Antibody side chains against a bacterial XRE family regulator

A helical lysine, ringed by antibody aspartates, marks this binding site on a bacterial XRE family transcriptional regulator. The binder is an antibody Fv with a heavy chain (HC) and a light chain (LC), each numbered sequentially as shown. All structures and effects on binding described here come from computational prediction, and none from a laboratory measurement.

Target sequence: MWGLGKKRTKLGKFLDKHGRTQQELAKAAGVNKETVSKACSDPDYSPTVKTLSKLMKALRKLDSNVKAEDFFDI

Starting design: VH: QLQLQESGPGLVKPSETLTLTCTVSGGSVSKSDTLSVWIRQPPGKGLEWIGHIDSDRDTNYNPSLKSRVTVSVDTSKNQFSLKLNSVAATDTALYYCARLERIPGEGRRYIWGQGTLVTVSS VL: QSALTQPASVSGSPGQSITISCTGTSSNIGAADRVSWYQQHPGKAPELMIYKVSKRPSGVSDRFSGSKSGNTASLTISGLQAEDEADYYCSSLDIDYRLVFGGGTKLTVL

Computed backbone of the complex, before any changes:
């Protein structure tokens, strides 16, 4: 079990699909890269309302049809 | 259980400043990932968002009221407040405070106070 | 002006179903599943009937249901009763977590 590759959340898979790095999202959203790393690897991560707003503004530039519930259990 | 209670004057003269306070019980006004919100409803009209302050003390205001509105927090009294400057008869309304909080089993939703009527009259 | 558009009035007869629409934008209703519906009888405070698009608080009749498609949310009241005569407001959180309201719909039971 341990020693396998890290898991990807819905957000992680979305970034991979769009060819974007975690660092690129962190810069575009104005959040630190540790926050994005956790959002892409921890299925239990739940952002604050402020962080969620920043992330969604950046993500909707990639796909204007996404909504918060596509990525997070809020 | 989280409860909110508005307090303040029921009558304010035109051109004066309206100050309302919302007392929070069963929770903390300082709790992270929350919003403290003011809403009003003029007689016979719809609900109007006035503005809010988050746990980092960042504010957002309705553009139509922004020049006259201040929302603030007093952590020592577990309260948040509305100041509305230069009131006129059109500011007569039922004023509500509310909080956006994460509720166990339900996610984030608004919890409302009971409302307080403010009349602006000479 | 209201950020969300509702019809000014709707009417129905006892026992019928009615639907009230609430149209916003991709920046509010389209951005998250955070639509609420409030019922307000004359002289009373608004009462929450539906939250998160379709969830009912404890004590709210299952005659009230909510749904959403794209940028439009709907409140449906089945088995219409005289006490359902009231004003109904939708609300949503926009992408900046600002609370936006509809202008209200007066429901008349004929």
């Amino acid at each position: 079990m341990w020693g396998l590759g890290k898991k990807r959340t819905k957000l992680g898979k979305f970034l991979d699909k769009h060819g974007r790095t975690q660092q690129e999202l962190a810069k575009a959203a104005g959040v630190n890269k540790e926050t994005v790393s956790k959002a892409c690897s921890d299925p239990d991560y739940s952002p604050t309302v402020k962080t969620l707003s920043k992330l969604m503004k950046a993500l909707r530039k990639l796909d204007s049809n996404v909504k918060a519930e596509d990525f997070f259990d809020i | 259980q989280l409860q909110l209670q508005e307090s303040g004057p029921g009558l304010v003269k035109p051109s004066e400043t309206l100050t309302l306070t919302c007392t929070v019980s069963g929770g903390s006004v300082s709790k992270s990932d929350t919003l403290s919100v003011w809403i009003r409803q003029p007689p016979g009209k719809g609900l109007e968002w006035i503005g809010h302050i988050d746990s980092d003390r960042d504010t957002n205001y309705n553009p139509s009221l922004k020049s006259r509105v201040t929302v603030s927090v007093d952590t020592s009294k577990n309260q948040f407040s509305l100041k509305l400057n230069s009131v006129a008869a059109t500011d007569t309304a039922l004023y509500y405070c509310a909080r956006l909080e994460r509720i166990p089993g339900e996610g984030r939703r608004y919890i409302w106070g009971q409302g307080t009527l403010v009349t602006v009259s000479s | 002006q209201s950020a969300l558009t509702q019809p000014a009035s709707v009417s129905g007869s006892p026992g019928q179903s009615i639907t009230i629409s609430c149209t916003g934008t991709s920046s509010n209703i389209g951005a998250a599943d955070r639509v609420s519906w409030y019922q307000q009888h004359p002289g009373k405070a608004p009462e929450l009937m539906i939250y998160k698009v379709s969830k009912r608080p404890s004590g709210v009749s299952d005659r009230f249901s909510g749904s959403k498609s794209g940028n439009t949310a709907s409140l449906t009241i089945s088995g219409l009763q005289a006490e359902d005569e009231a004003d109904y407001y939708c609300s949503s959180l926009d992408i900046d977590y600002r609370l936006v309201f509809g202008g209200g719909t007066k429901l008349t039971v004929l």

1. How does LC D33T look for binding? Poor: predicted binding falls below that of the starting design. In CDR-L1, Asp33 forms a salt bridge with target Lys67 and a backbone hydrogen bond to Glu69, and rests against both. With threonine the complex cannot be placed reliably. The lost charge may matter, though threonine also brings a branched shape.

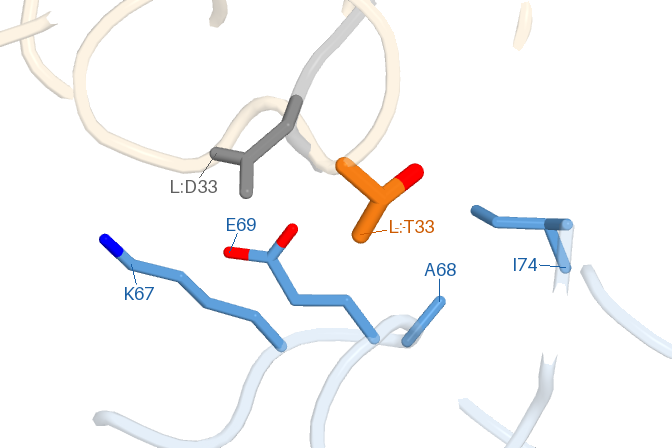
LC D33T beside target Lys67, Ala68, Glu69 and Ile74, with the old side chain gray, the new one orange and target residues blue. Throughout, dashed lines are the polar contacts of just the one model drawn; the text goes by what most predictions agree on, which may be fewer bonds.

2. Is LC D96V an improvement over the best design so far, still the starting one? No, it is a predicted step backward. Asp96 in CDR-L3 pairs with Lys57 on a target helix. Valine cannot form that salt bridge, a plausible reason why this design has no dependable binding arrangement.

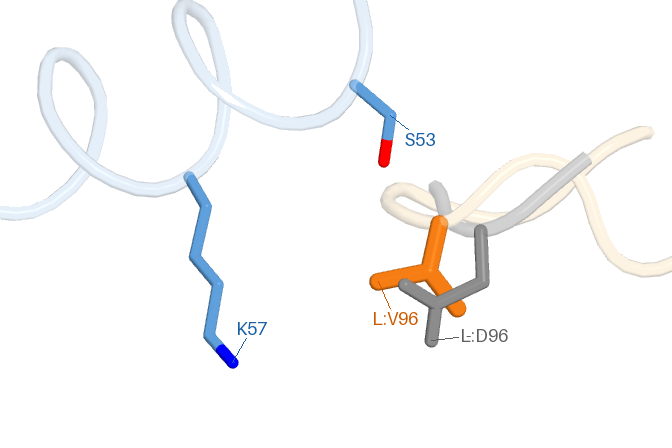
LC D96V with target Ser53 and Lys57.

3. How does LC S26D alter recognition of the target? Modelled recognition is about the same, and the replacement is not kept. Ser26 in CDR-L1 hydrogen-bonds to target Arg60 through its backbone, and aspartate does likewise. The new charge forms no salt bridge, so simply putting an acid near an arginine appears to add little.

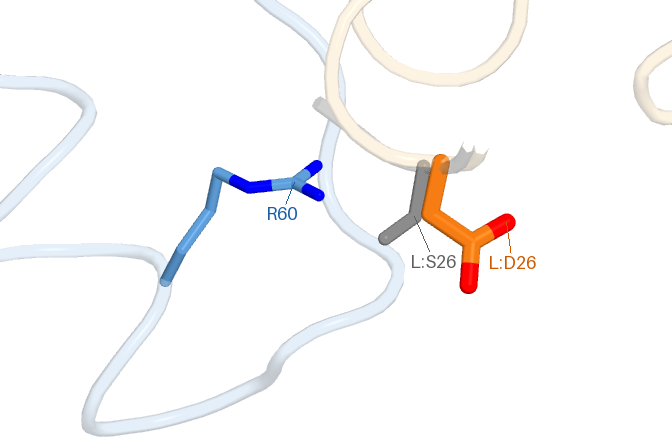
LC S26D next to target Arg60.

4. Would switching to HC D58S improve the binder? No, the prediction is a setback. Asp58 belongs to the CDR-H2 aspartate cluster that forms salt bridges with target Lys50. With the shorter, neutral serine, the antibody's placement becomes uncertain, suggesting that the neighbouring acids cannot cover for it.

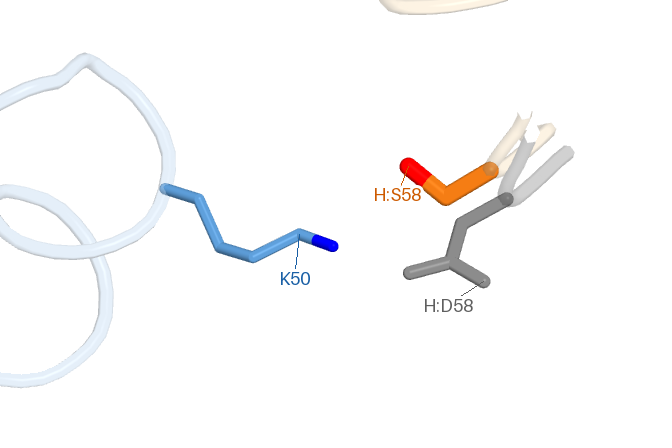
HC D58S, laid onto the earlier design's pose, with target Lys50.

5. Does HC R108I raise, lower or preserve binding? It roughly preserves predicted binding, so arginine stays. Arg108 in CDR-H3 hydrogen-bonds to the backbone of target Pro47 and leans on Val49, whereas isoleucine meets target Ile74. Meanwhile HC Arg102 takes over the bond to Pro47, and LC Arg34 gains a salt bridge with target Glu69. The gains seem to offset the losses.

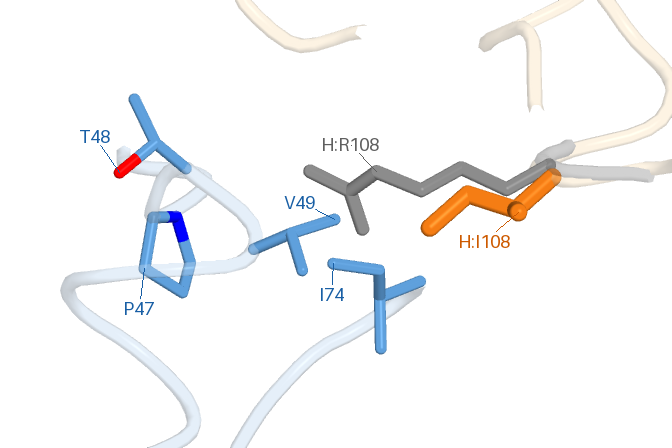
HC R108I among target Pro47, Thr48, Val49 and Ile74.

6. What verdict does HC D56T earn? Unfavourable: computed binding goes down. Asp56 is another CDR-H2 partner of target Lys50. Threonine can hydrogen-bond but offers the lysine no opposite charge, which may be why no clear bound arrangement emerges.

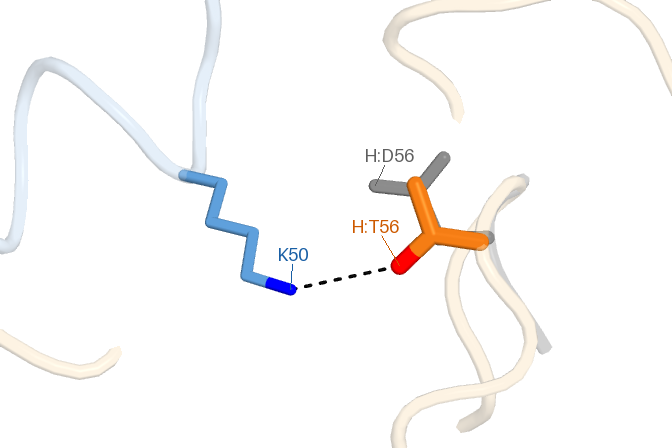
HC D56T near target Lys50.

7. How does HC D56Q look at the same position? Poor, with binding expected to deteriorate. Glutamine reaches farther than threonine, but it too gives up the salt bridge to target Lys50 and leaves the complex uncertain. Two neutral residues of different shape fare worse, which points to a need for aspartate's charge.

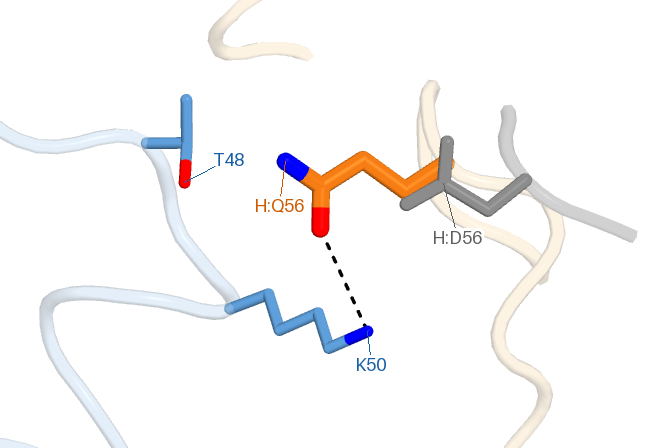
HC D56Q with target Thr48 and Lys50.

8. Does LC D33N improve on the best design so far? No, modelled binding takes a step backward. Asparagine keeps nearly the shape of aspartate but cannot form its salt bridge with target Lys67, and no trustworthy pose results. Removing the like charge beside target Glu69 apparently does not compensate.

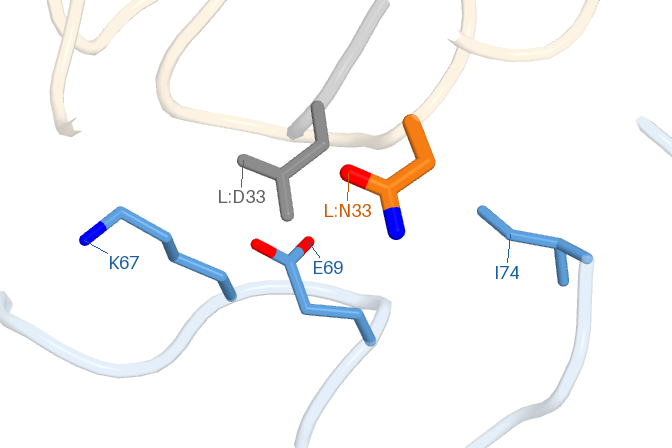
LC D33N beside target Lys67, Glu69 and Ile74.

9. How does HC R102L change the way the binder recognises the target? Predicted recognition worsens. Arg102 in CDR-H3 hydrogen-bonds to Ser46 in a target loop. The leucine design cannot be positioned with confidence, perhaps because this shorter, nonpolar side chain has no way to make that bond.

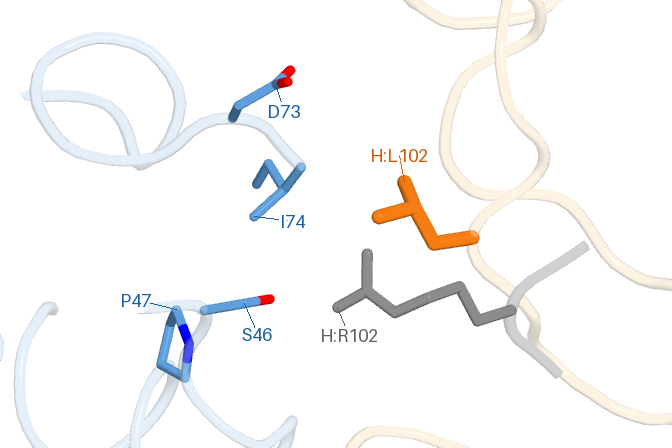
HC R102L with target Ser46, Pro47, Asp73 and Ile74.

10. Would adopting LC S27W give a better binder? Yes, it is a predicted improvement and becomes the best design so far. Ser27 in CDR-L1 only grazes target Arg60, while tryptophan lies against target Lys57, whose long hydrocarbon stem can suit a broad ring. New hydrogen bonds, from LC Ser26 to target Arg60 and from LC Asp96 to target Ser53, may also help.

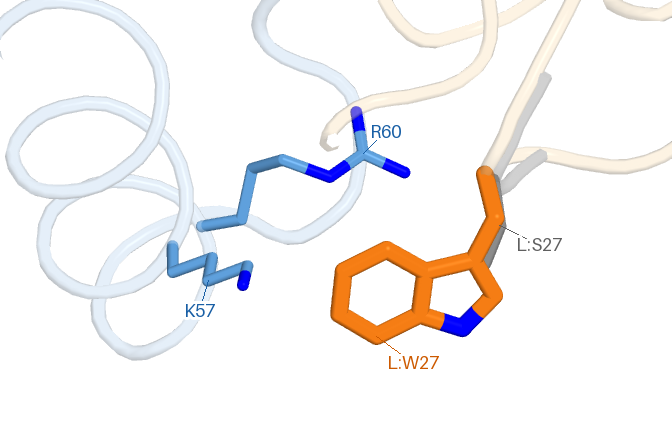
LC S27W alongside target Lys57 and Arg60.

11. Does adding LC Y97L raise, lower or preserve binding? It raises computed binding and is carried forward with S27W. Tyr97 in CDR-L3 touches target Val49 and Leu52; leucine touches Val49 and Ser53. LC Ile95 trades target Met56 for Arg60, LC Asp33 stops resting on target Lys67, and LC Asp96 loses its bond to Ser53. Leucine may fit the helix better, but these mixed changes do not clearly explain the gain.

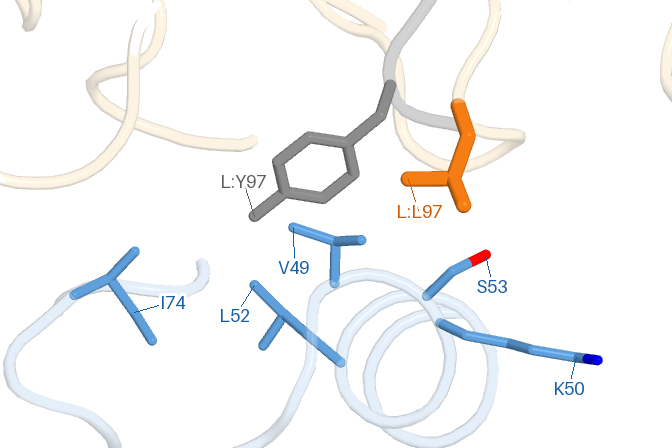
LC Y97L among target Val49, Lys50, Leu52, Ser53 and Ile74.

12. What is the verdict on LC A31F? Favourable: predicted binding goes up, and the replacement is kept. Ala31 in CDR-L1 shares a backbone-to-backbone hydrogen bond with target Ala68. Phenylalanine retains it and also reaches target Leu52 and Met56, probably covering hydrophobic surface that a methyl group cannot. LC Ile95 returns from target Arg60 to Met56, and LC Arg34 picks up contact with target Ile74.

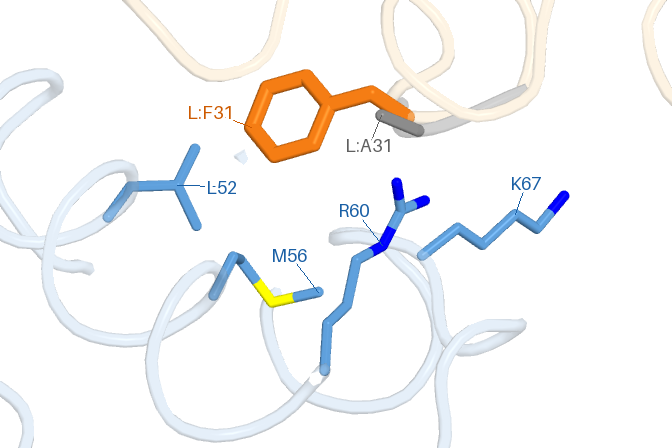
LC A31F with target Leu52, Met56, Arg60 and Lys67.

13. How does LC D33N look in this new setting? Poor; modelled binding deteriorates. Asp33 now lies against target Glu69 and makes a backbone hydrogen bond to it despite their like charges, while asparagine scarcely reaches it. The salt bridge to target Lys67 is already absent, so that pairing cannot fully explain the preference for aspartate. It may also help seat the loop against Glu69.

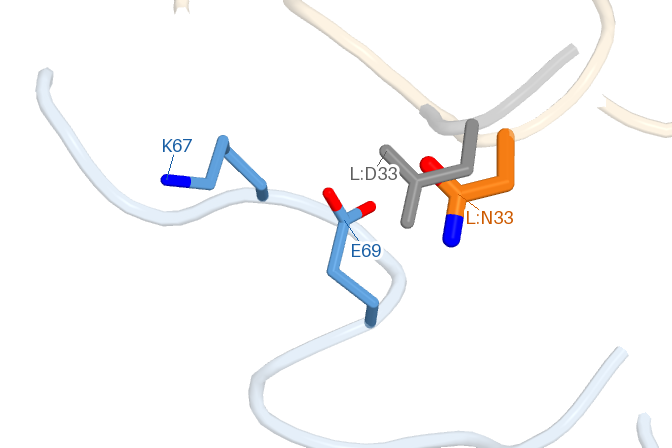
LC D33N near target Lys67 and Glu69.

14. Is LC F31R an improvement over the best design so far? No, it is a large predicted step backward. Phe31 covers target Leu52 and Met56 while its backbone bonds to Ala68, and with arginine no reliable complex is found. A charged group is probably ill suited to this hydrophobic patch.

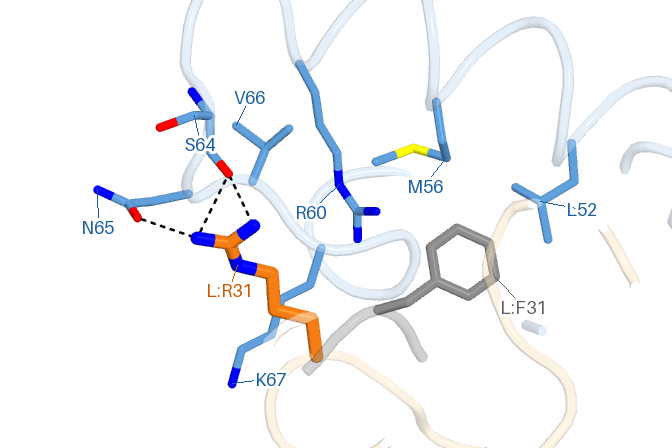
LC F31R with target residues including Leu52, Met56, Arg60 and Lys67.

15. How does LC R34L alter recognition of the target? Predicted recognition improves greatly, and this replacement joins those already kept. Both arginine and leucine at this CDR-L1 position contact target Ile74, but leucine matches its nonpolar character without bringing a charge. LC Lys52 in CDR-L2 also gains a salt bridge with target Asp73. Either change, or both, could account for the gain.

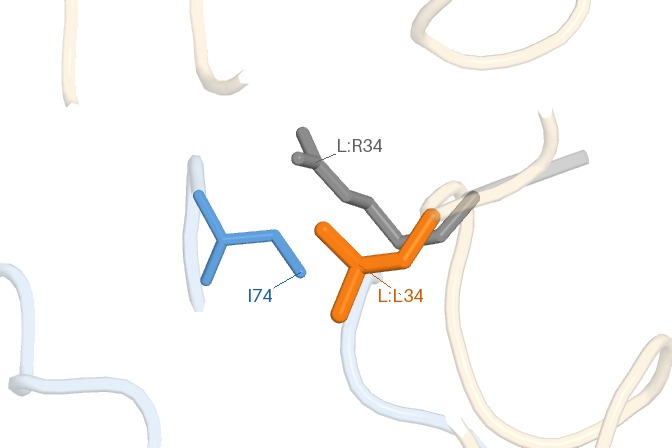
LC R34L next to target Ile74.

16. Would moving to LC G30L improve the binder? No, it is a computed setback, and glycine stays. Gly30 in CDR-L1 makes a backbone hydrogen bond to target Arg60. Leucine loses it and merely brushes target Arg60 and Lys67, and the salt bridge from LC Lys52 to target Asp73 disappears. Glycine may permit a loop shape that leucine disturbs.

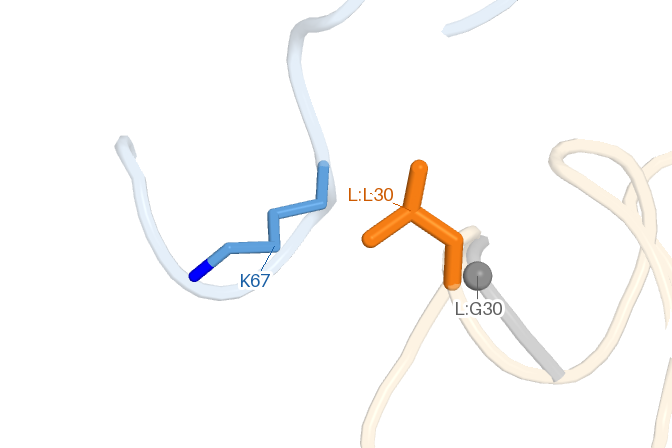
LC G30L beside target Lys67.

17. Does LC L97D raise, lower or preserve binding? It lowers predicted binding sharply. Leu97 nestles against target Val49, Lys50 and Ser53, whereas the aspartate design has no well-defined placement. Although a lysine is close, this spot seems to need nonpolar surface, which both tyrosine and leucine supply.

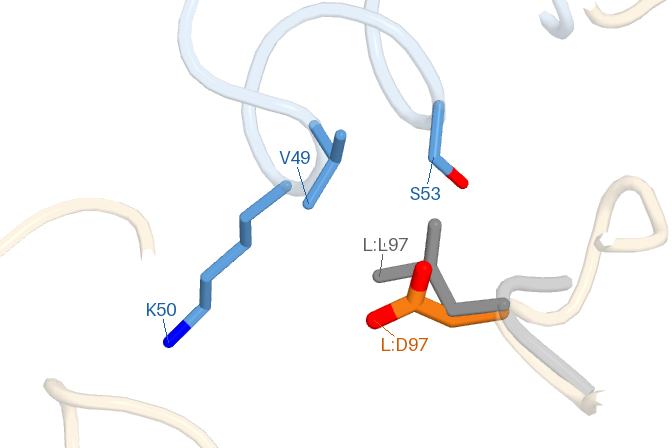
LC L97D, laid onto the earlier design's pose, with target Val49, Lys50 and Ser53.

The best design overall is design 15, which carries LC S27W/A31F/R34L/Y97L and an unchanged HC. It is predicted to bind far better than the start, and its interface is modelled with confidence.

Final design: VH: QLQLQESGPGLVKPSETLTLTCTVSGGSVSKSDTLSVWIRQPPGKGLEWIGHIDSDRDTNYNPSLKSRVTVSVDTSKNQFSLKLNSVAATDTALYYCARLERIPGEGRRYIWGQGTLVTVSS VL: QSALTQPASVSGSPGQSITISCTGTSWNIGFADLVSWYQQHPGKAPELMIYKVSKRPSGVSDRFSGSKSGNTASLTISGLQAEDEADYYCSSLDIDLRLVFGGGTKLTVL

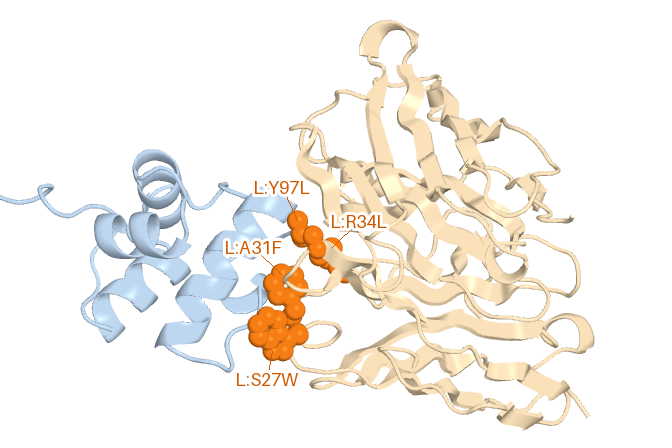
The whole final complex, with the target pale blue, the binder pale orange and the side chains that differ from the start as orange spheres.

Against this target, the predictions favour acidic side chains facing the helical lysines: HC Asp54, Asp56 and Asp58 around target Lys50, and LC Asp96 opposite target Lys57. They also favour HC Arg102 by target Ser46 and LC Asp33 by target Glu69, despite the like charge. HC Asp33 meets target Thr48 and Val49, and LC Ile95 and Lys52 add further contacts, though these positions, like HC Asp54, are not varied here.

Alongside these polar contacts, the predictions favour nonpolar LC side chains: phenylalanine at 31 over target Leu52 and Met56, leucine at 34 against target Ile74, and leucine at 97 against target Val49. Tryptophan is preferred to serine at LC 27, although its contact with target Lys57 is not evident in the final complex. LC 26 and HC 108 each tolerate the one replacement tried. For predicted binding, the things to avoid are neutralising the tested aspartates, putting charge at LC 31, 34 or 97, and placing leucine at HC 102 or LC 30.